# Designing a minibinder against a phosphoesterase

An aspartate with histidines for neighbours marks the site on this phosphoesterase, where a 71-residue helical minibinder is modelled. Everything said here about structures and binding comes from computation, not measurement.

Target: MLIGIISDTHDRLEAIAKAVSKLNELKVEMVIHCGDFISPFVVRELGKLNCKLIGVFGNNDGDKYTLTQKFSSVGFQLHDGPHTIEIDGLRVLILHGYRSPEMTVNIAYKLAETGKYDIVAYGHTHKYDKQKIGDTLVLNPGEVCGYLTHMSTMMILDTKRMEVKKITL

Starting binder: QRPGESASEWFSRLSNLFYRVAIPLVDDDDDEDLRRYERNFPLFFSLVIGPGGGLDDPSLEAAIEEVFRRN

This is the structural model for those sequences.
Amino acid sequence: MLIGIISDTHDRLEAIAKAVSKLNELKVEMVIHCGDFISPFVVRELGKLNCKLIGVFGNNDGDKYTLTQKFSSVGFQLHDGPHTIEIDGLRVLILHGYRSPEMTVNIAYKLAETGKYDIVAYGHTHKYDKQKIGDTLVLNPGEVCGYLTHMSTMMILDTKRMEVKKITL
Amino acid sequence: QRPGESASEWFSRLSNLFYRVAIPLVDDDDDEDLRRYERNFPLFFSLVIGPGGGLDDPSLEAAIEEVFRRN
Repeated sequence: MLIGIISDTHDRLEAIAKAVSKLNELKVEMVIHCGDFISPFVVRELGKLNCKLIGVFGNNDGDKYTLTQKFSSVGFQLHDGPHTIEIDGLRVLILHGYRSPEMTVNIAYKLAETGKYDIVAYGHTHKYDKQKIGDTLVLNPGEVCGYLTHMSTMMILDTKRMEVKKITL
Repeated sequence: QRPGESASEWFSRLSNLFYRVAIPLVDDDDDEDLRRYERNFPLFFSLVIGPGGGLDDPSLEAAIEEVFRRN
């Protein structure tokens, strides 16, 4: 199963459009969004996905009511993080992050150390990260917006091979 | 930027502030107006990191409104 993982889109509609186009071209079967959309305006572009999206709220997704309504209208799900789902028999934890980038990475890594998840996906830091802790993959797709790092990135996960590809947009 | 606030926290807070101020100024059903919204954010962000850096929230709101007024 091919899964797209994106985060920290921050209303950069042009970058979201490029991400959606690439995800559709690759025929991904689901997209995970690790938070910081920021506004409901992103649904104009995210709604063009050919698959479903599951996301968690980030720290400054302030119009949660409108975000929830707009995502529901296109068949997408938003949750308060941390949120656990099962995808292709894998236990997936999705979170955005908390406070400092250092605290965020420590939390994600400690959650992976529990051995309760096959995948821990997180955002907030805007920094691409791929680690294996025990049997758990810890994944941060970086930022779609590209504003902080000057690189717009996302991840493609192949659940059958447990392989992750970085896509630079 | 507030004491103890990381760059990513500050950027996220600025993004939300920009949206909140922009709501009455943007027609979300109009593709051209959404592109104007998108173009105006880097213009605003350049003001924050440029000579006007270190502005408080009321000054940031006025700067956002001015960007939309001119663009």

Edits always refer to the binder. Each design is made from, and compared with, the best so far, called the working design.

## Design 1

What follows from S12A, S15A, D31Y and E38Q? Binder S12 hydrogen-bonds to target D36 and N60, and S15 to target H10. Binder D31 pairs with target R44, and E38 bonds to the backbone of target L13 and E14.

Prediction: Computed binding goes down sharply, and the starting binder stays. No reliable pose emerges. Removing hydroxyls and a salt bridge together may cost too much polar anchoring.

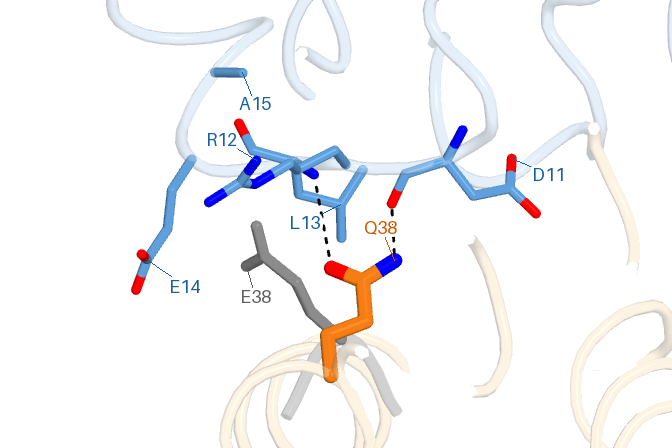
E38Q near target L13 and E14, with the old side chain gray, the new one orange and target residues blue. Throughout, dashed lines are the polar contacts of just the one model drawn; the text counts only contacts that most of the models share.

## Design 2

How do A7L and S8P fare early in helix 1? Binder A7 grazes target L148, and S8 hydrogen-bonds to the backbone of target H124.

Prediction: The modelled interface improves, and both edits enter the working design. L7 packs against target L148, and P8 against target P101, H124 and T125. Added nonpolar contact probably outweighs the lost bond, and proline suits a helix's first turn.

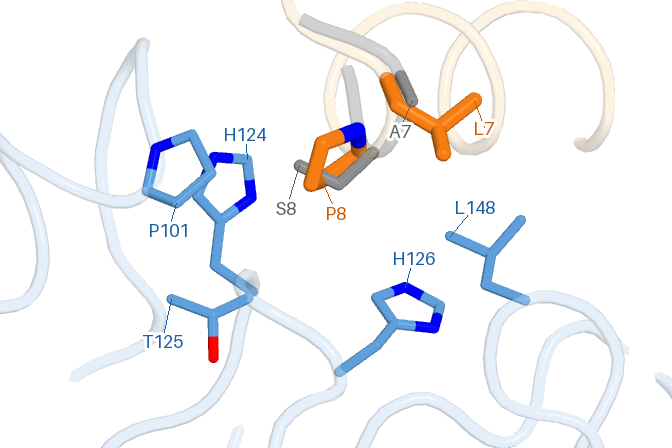
S8P and A7L beside target P101, H124, T125 and L148.

## Design 3

What about S6N, P8R, F11L and S12R? Binder S6 bonds to target R99's backbone, P8 rests on target P101, and S12 bonds to target D36 and N60. Binder F11 sits among target H10, H126, Y147 and L148.

Prediction: The modelled interface deteriorates greatly, so design 2 stays. R12 pairs with target D36 and R8 bonds to target R99's backbone, but N6 loses steady contact, L11 misses target H126, and binder S15 releases target H10. The long arginines may disturb the helix's seating.

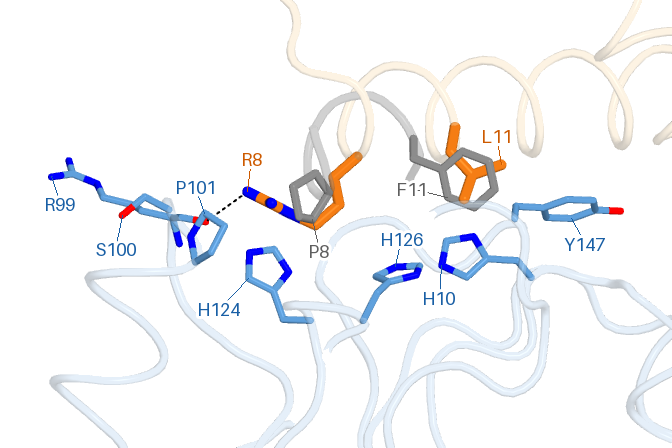
P8R and F11L near target H10, R99, H124 and H126.

## Design 4

Where do S6N, F11L, R20K and E38Y lead? Binder S6 bonds to target R99, F11 lies against target H126 and its neighbours, and E38 bonds to target L13 and E14. Binder R20 has no steady partner.

Prediction: Computed binding goes down steeply, and the edits are dropped. N6 keeps the bond and K20 stays free, but L11 again misses target H126. Y38 bonds instead to the backbone of target F41 and V42, and binder S12 loses its bond to target N60. These shifts suggest a poorer fit.

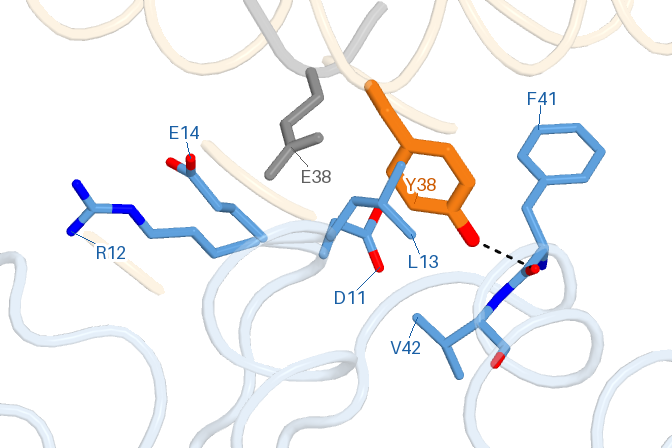
E38Y among target D11, L13, E14, F41 and V42.

## Design 5

What happens with P8S, S12D, P24G and D31E? Binder P8 packs on target P101, H124 and T125, S12 bonds to target D36 and N60, and D31 pairs with target R44. Binder P24 makes no lasting contact.

Prediction: A large deterioration of the modelled interface leaves design 2 in place. E31 keeps the salt bridge, but S8 only brushes the target. D12 bonds to target H10 and H124 while approaching target D8 and D36, so charge repulsion may compound the lost packing.

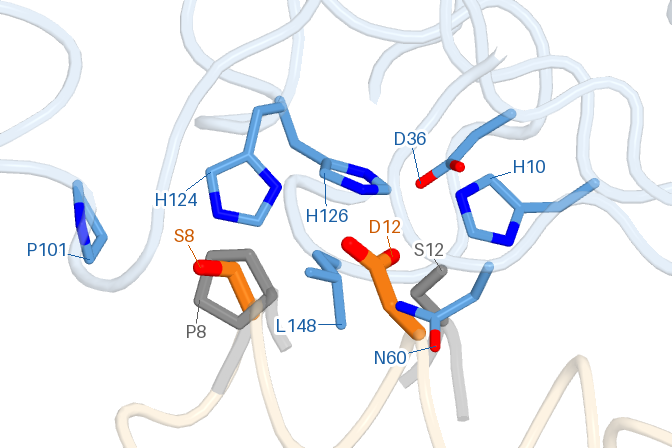
S12D and P8S near target H10, D36, N60, P101 and H124.

## Design 6

What do D28N and L34K do? Binder D28, in a loop, and L34, in helix 2, both pack on target F41 and contact target R44.

Prediction: Computed binding goes down heavily, and neither edit is kept. The model finds no dependable pose. Lysine plausibly suits neither the aromatic ring nor the positive arginine, though D28N may contribute.

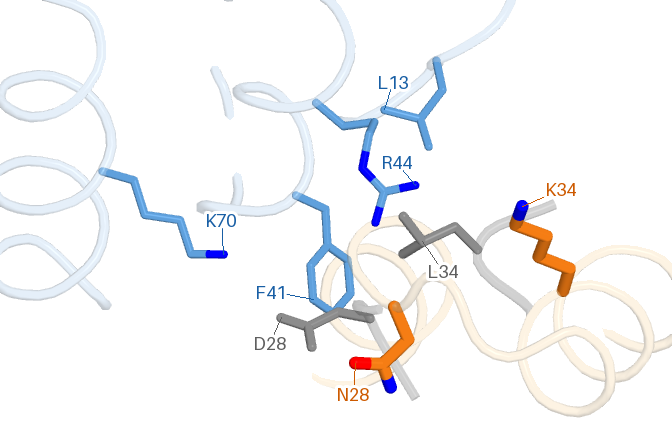
D28N and L34K, laid onto the earlier design's pose, near target F41 and R44.

## Design 7

How does the binder respond to F11N and E38P? Its F11 packs on target H10, H126, Y147 and L148, and its E38 bonds to the backbone of target L13 and E14.

Prediction: The modelled interface deteriorates severely, and design 2 remains. The binder's placement is uncertain. Asparagine lacks the ring's broad surface, while proline cannot make glutamate's bonds and may bend helix 2.

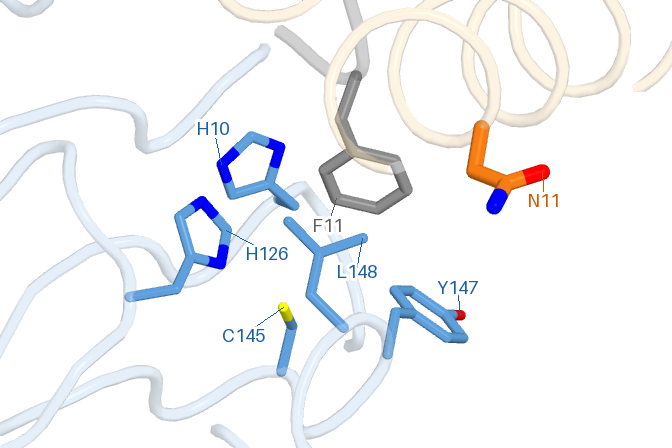
F11N, laid onto the earlier design's pose, near target H10, H126, Y147 and L148.

## Design 8

What comes of S6L and E9Q? Binder S6 bonds to target R99's backbone, and E9 packs against the same arginine.

Prediction: Down goes computed binding, by a wide margin, and the pair is discarded. With no trustworthy pose, contacts cannot explain it. Serine may help cap helix 1, and glutamate's charge may complement target R99.

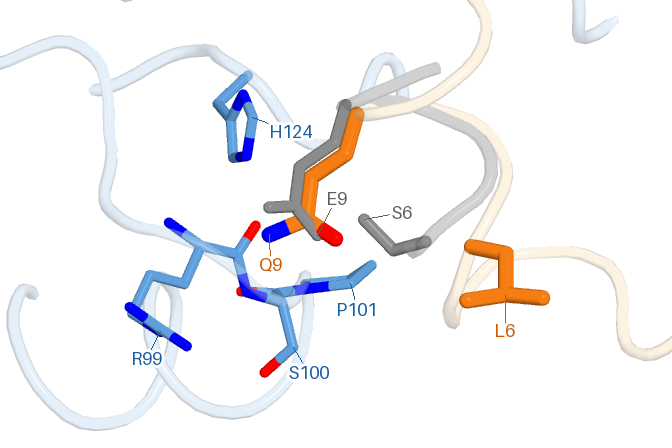
E9Q and S6L near target R99, S100, P101 and H124.

## Design 9

What about E9N with F11L? Binder E9 leans on target R99, and F11 on target H10, H126, Y147 and L148.

Prediction: The modelled interface deteriorates, so design 2 continues. N9 bonds to target H124 and R99's backbone, while L11 once more misses target H126. The new bonds may not make up for the lost ring and charge.

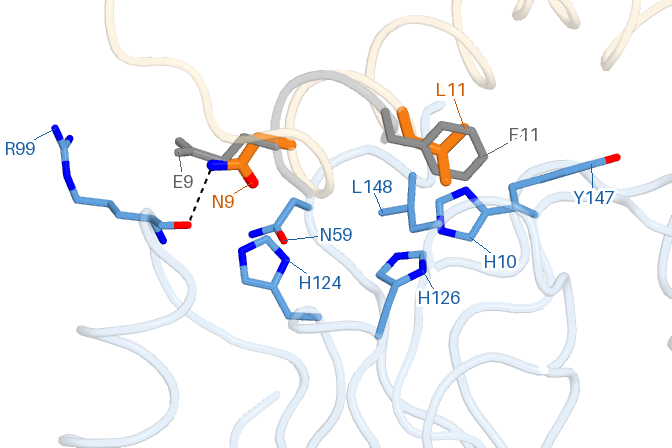
F11L and E9N near target H10, R99, H124 and H126.

## Design 10

How do S12D and E65R fare? Binder S12 bonds to target D36 and N60, while E65, in helix 3, has no steady target contact.

Prediction: Computed binding goes down, and both edits are set aside. D12 bonds to target H10 and H124 but lies near the negative target D8 and D36. Since R65 remains off the interface, repulsion is the likelier cause.

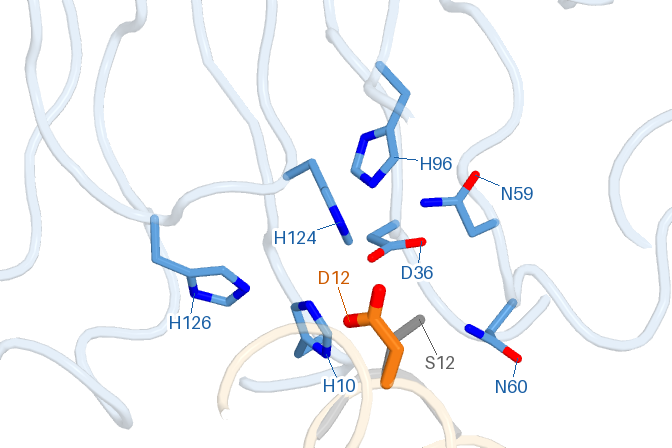
S12D among target H10, D36, N60 and H124.

## Design 11

What follows from I23K and A63L? Neither binder I23, in helix 1, nor A63, in helix 3, steadily touches the target.

Prediction: Computed binding goes up, and this becomes the working design. K23 forms a salt bridge with target D63, L63 has no target partner, and binder S6 loses its bond to target R99. The charge pair may help, though its effect cannot be separated from that of L63.

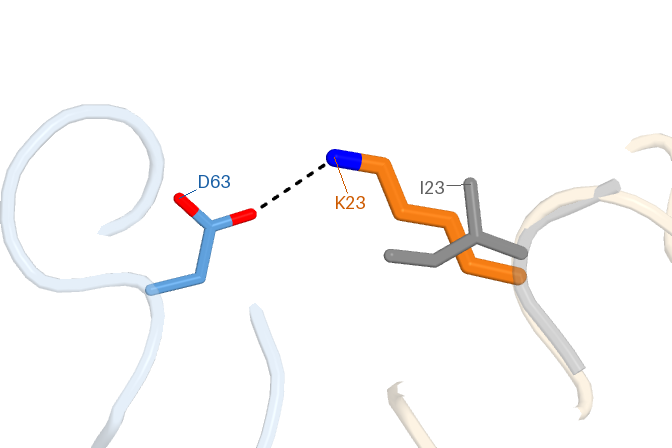
I23K beside target D63.

## Design 12

Where do S12D, Y37R, E38M and F45L lead? Binder S12 bonds to target D36 and N60. In helix 2, Y37 contacts target D11 and F41, E38 bonds to target L13 and E14, and F45 touches target L148.

Prediction: The modelled interface deteriorates drastically, leaving design 11 in place. No pose is convincing. Losing aromatic packing and backbone bonds may add to repulsion at position 12.

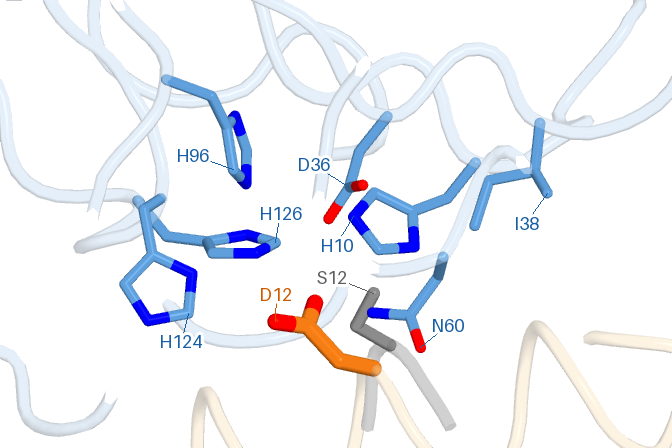
S12D near target H10, D36, N60 and H124.

## Design 13

What happens when S12D accompanies F18N? Binder S12 bonds to target D36 and N60, whereas F18 has no regular target partner.

Prediction: Computed binding goes down a long way, and design 11 stays. D12 bonds to target N60 but sits close to target D36's like charge. N18 gains no contact, so the size of the drop may reflect a role for phenylalanine in the binder's own fold.

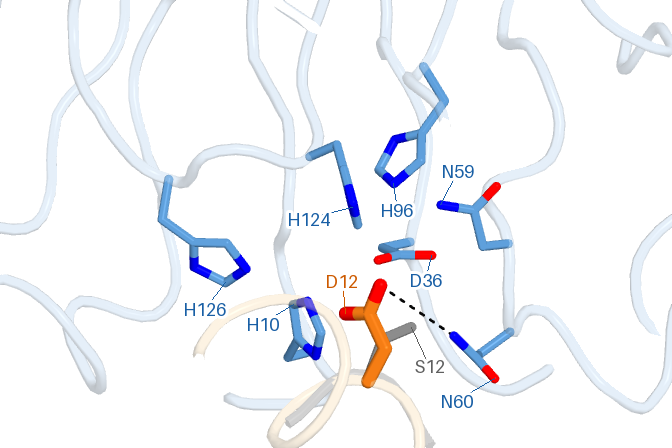
S12D beside target H10, D36, N60 and H126.

## Design 14

And S12D with N16V? Binder S12 bonds to target D36 and N60, and N16 packs on that same target asparagine.

Prediction: The modelled interface deteriorates, and neither edit is carried forward. V16 preserves the packing, while D12 approaches target D8 and D36. Repulsion again seems likely, although valine is also a poor helix former.

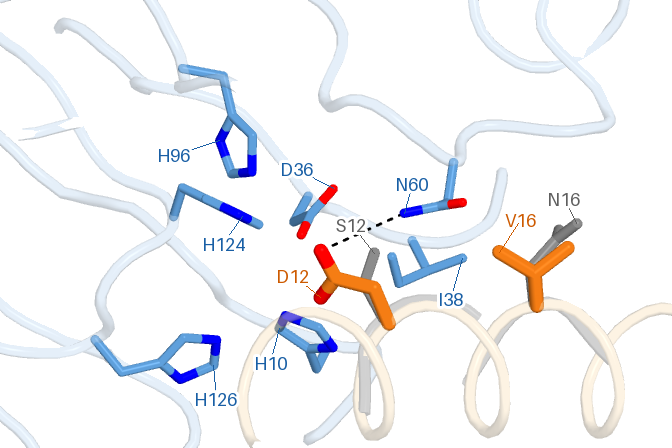
S12D and N16V near target H10, D36, I38 and N60.

## Design 15

What do V26L, S46A, P51R and F68M bring? Binder V26 packs on target F41 from a loop, and the others lack steady target contacts.

Prediction: The modelled interface improves, and all the edits join the working design. L26 still packs on target F41. Binder S6 and N16 bond to the backbone of target R99 and G62 respectively, binder P42 meets target Y147, and K23's salt bridge disappears. The binder may settle more snugly, but no single edit can be credited.

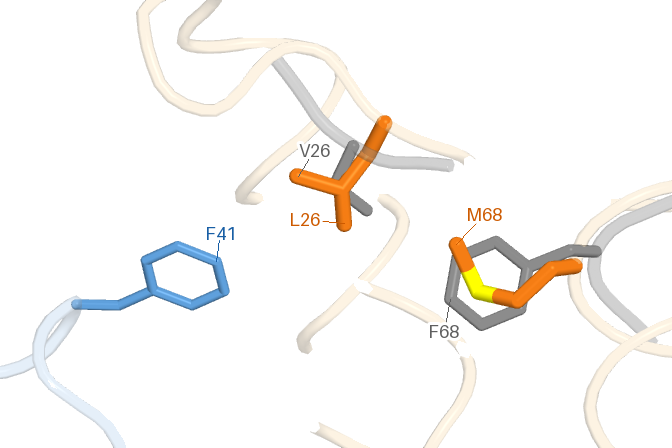
V26L and F68M, with target F41.

## Design 16

How do L7V, F11Y, S12H and L34F fare? Binder L7 and F11 pack on target L148, with F11 also meeting target H10, H126 and Y147. Binder S12 bonds to target D36 and N60, and L34 touches target F41 and R44.

Prediction: Computed binding goes down markedly, so design 15 stays. No pose can be trusted. Larger side chains may crowd the site, but the culprit is unknown.

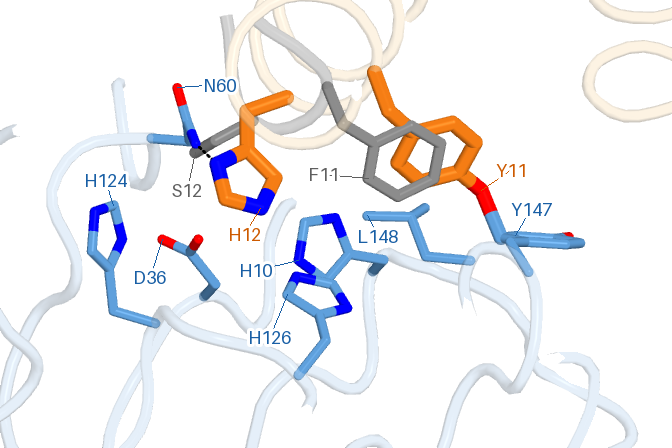
S12H and F11Y near target H10, D36, N60, H126 and Y147.

## Design 17

What comes of Y19W and D29H? Binder Y19 packs on target S39, P40 and F41 and hydrogen-bonds to target D63, while D29 skims target R44.

Prediction: The modelled interface deteriorates substantially, and the edits are dropped. W19 keeps most of the packing but loses target D63, and H29 still only skims target R44. Binder S6 and N16 lose their backbone bonds, though K23's salt bridge returns. Tyrosine's hydroxyl may help position helix 1.

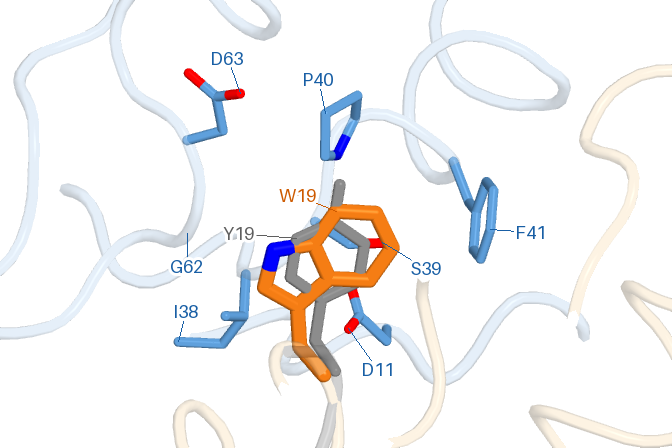
Y19W near target S39, P40, F41 and D63.

## The final design

Design 15 is the best overall, carrying A7L, S8P, I23K, V26L, S46A, P51R, A63L and F68M. Its computed binding is far above the starting binder's, and its interface is confidently predicted.

Final binder: QRPGESLPEWFSRLSNLFYRVAKPLLDDDDDEDLRRYERNFPLFFALVIGRGGGLDDPSLEALIEEVMRRN

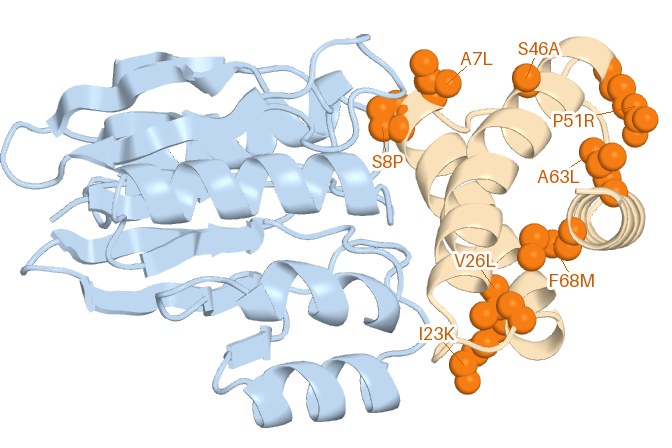
The final complex, with the target pale blue, the binder pale orange and side chains that differ from the start as orange spheres.

## What this target wants

Because edits always come in groups, preferences at single positions are inferences. In binder helix 1, the predictions favor nonpolar L7 and P8 against target L148 and P101, and an F11 ring that reaches target H126. They favor small hydroxyl side chains at S12 and S15, facing target D36, N60 and H10, and Y19 bonded to target D63. Binder S6 and E9 are best kept beside target R99.

Farther along, the favored design surrounds target F41 with binder L26, D28, L34 and Y37. Binder D31 supplies negative charge for target R44, and E38 accepts backbone bonds from target L13 and E14.

The predictions argue against aspartate or bulky residues at binder position 12, smaller side chains at 11, tryptophan at 19 and lysine at 34. They also favor keeping binder F18, although it makes no steady contact with the target.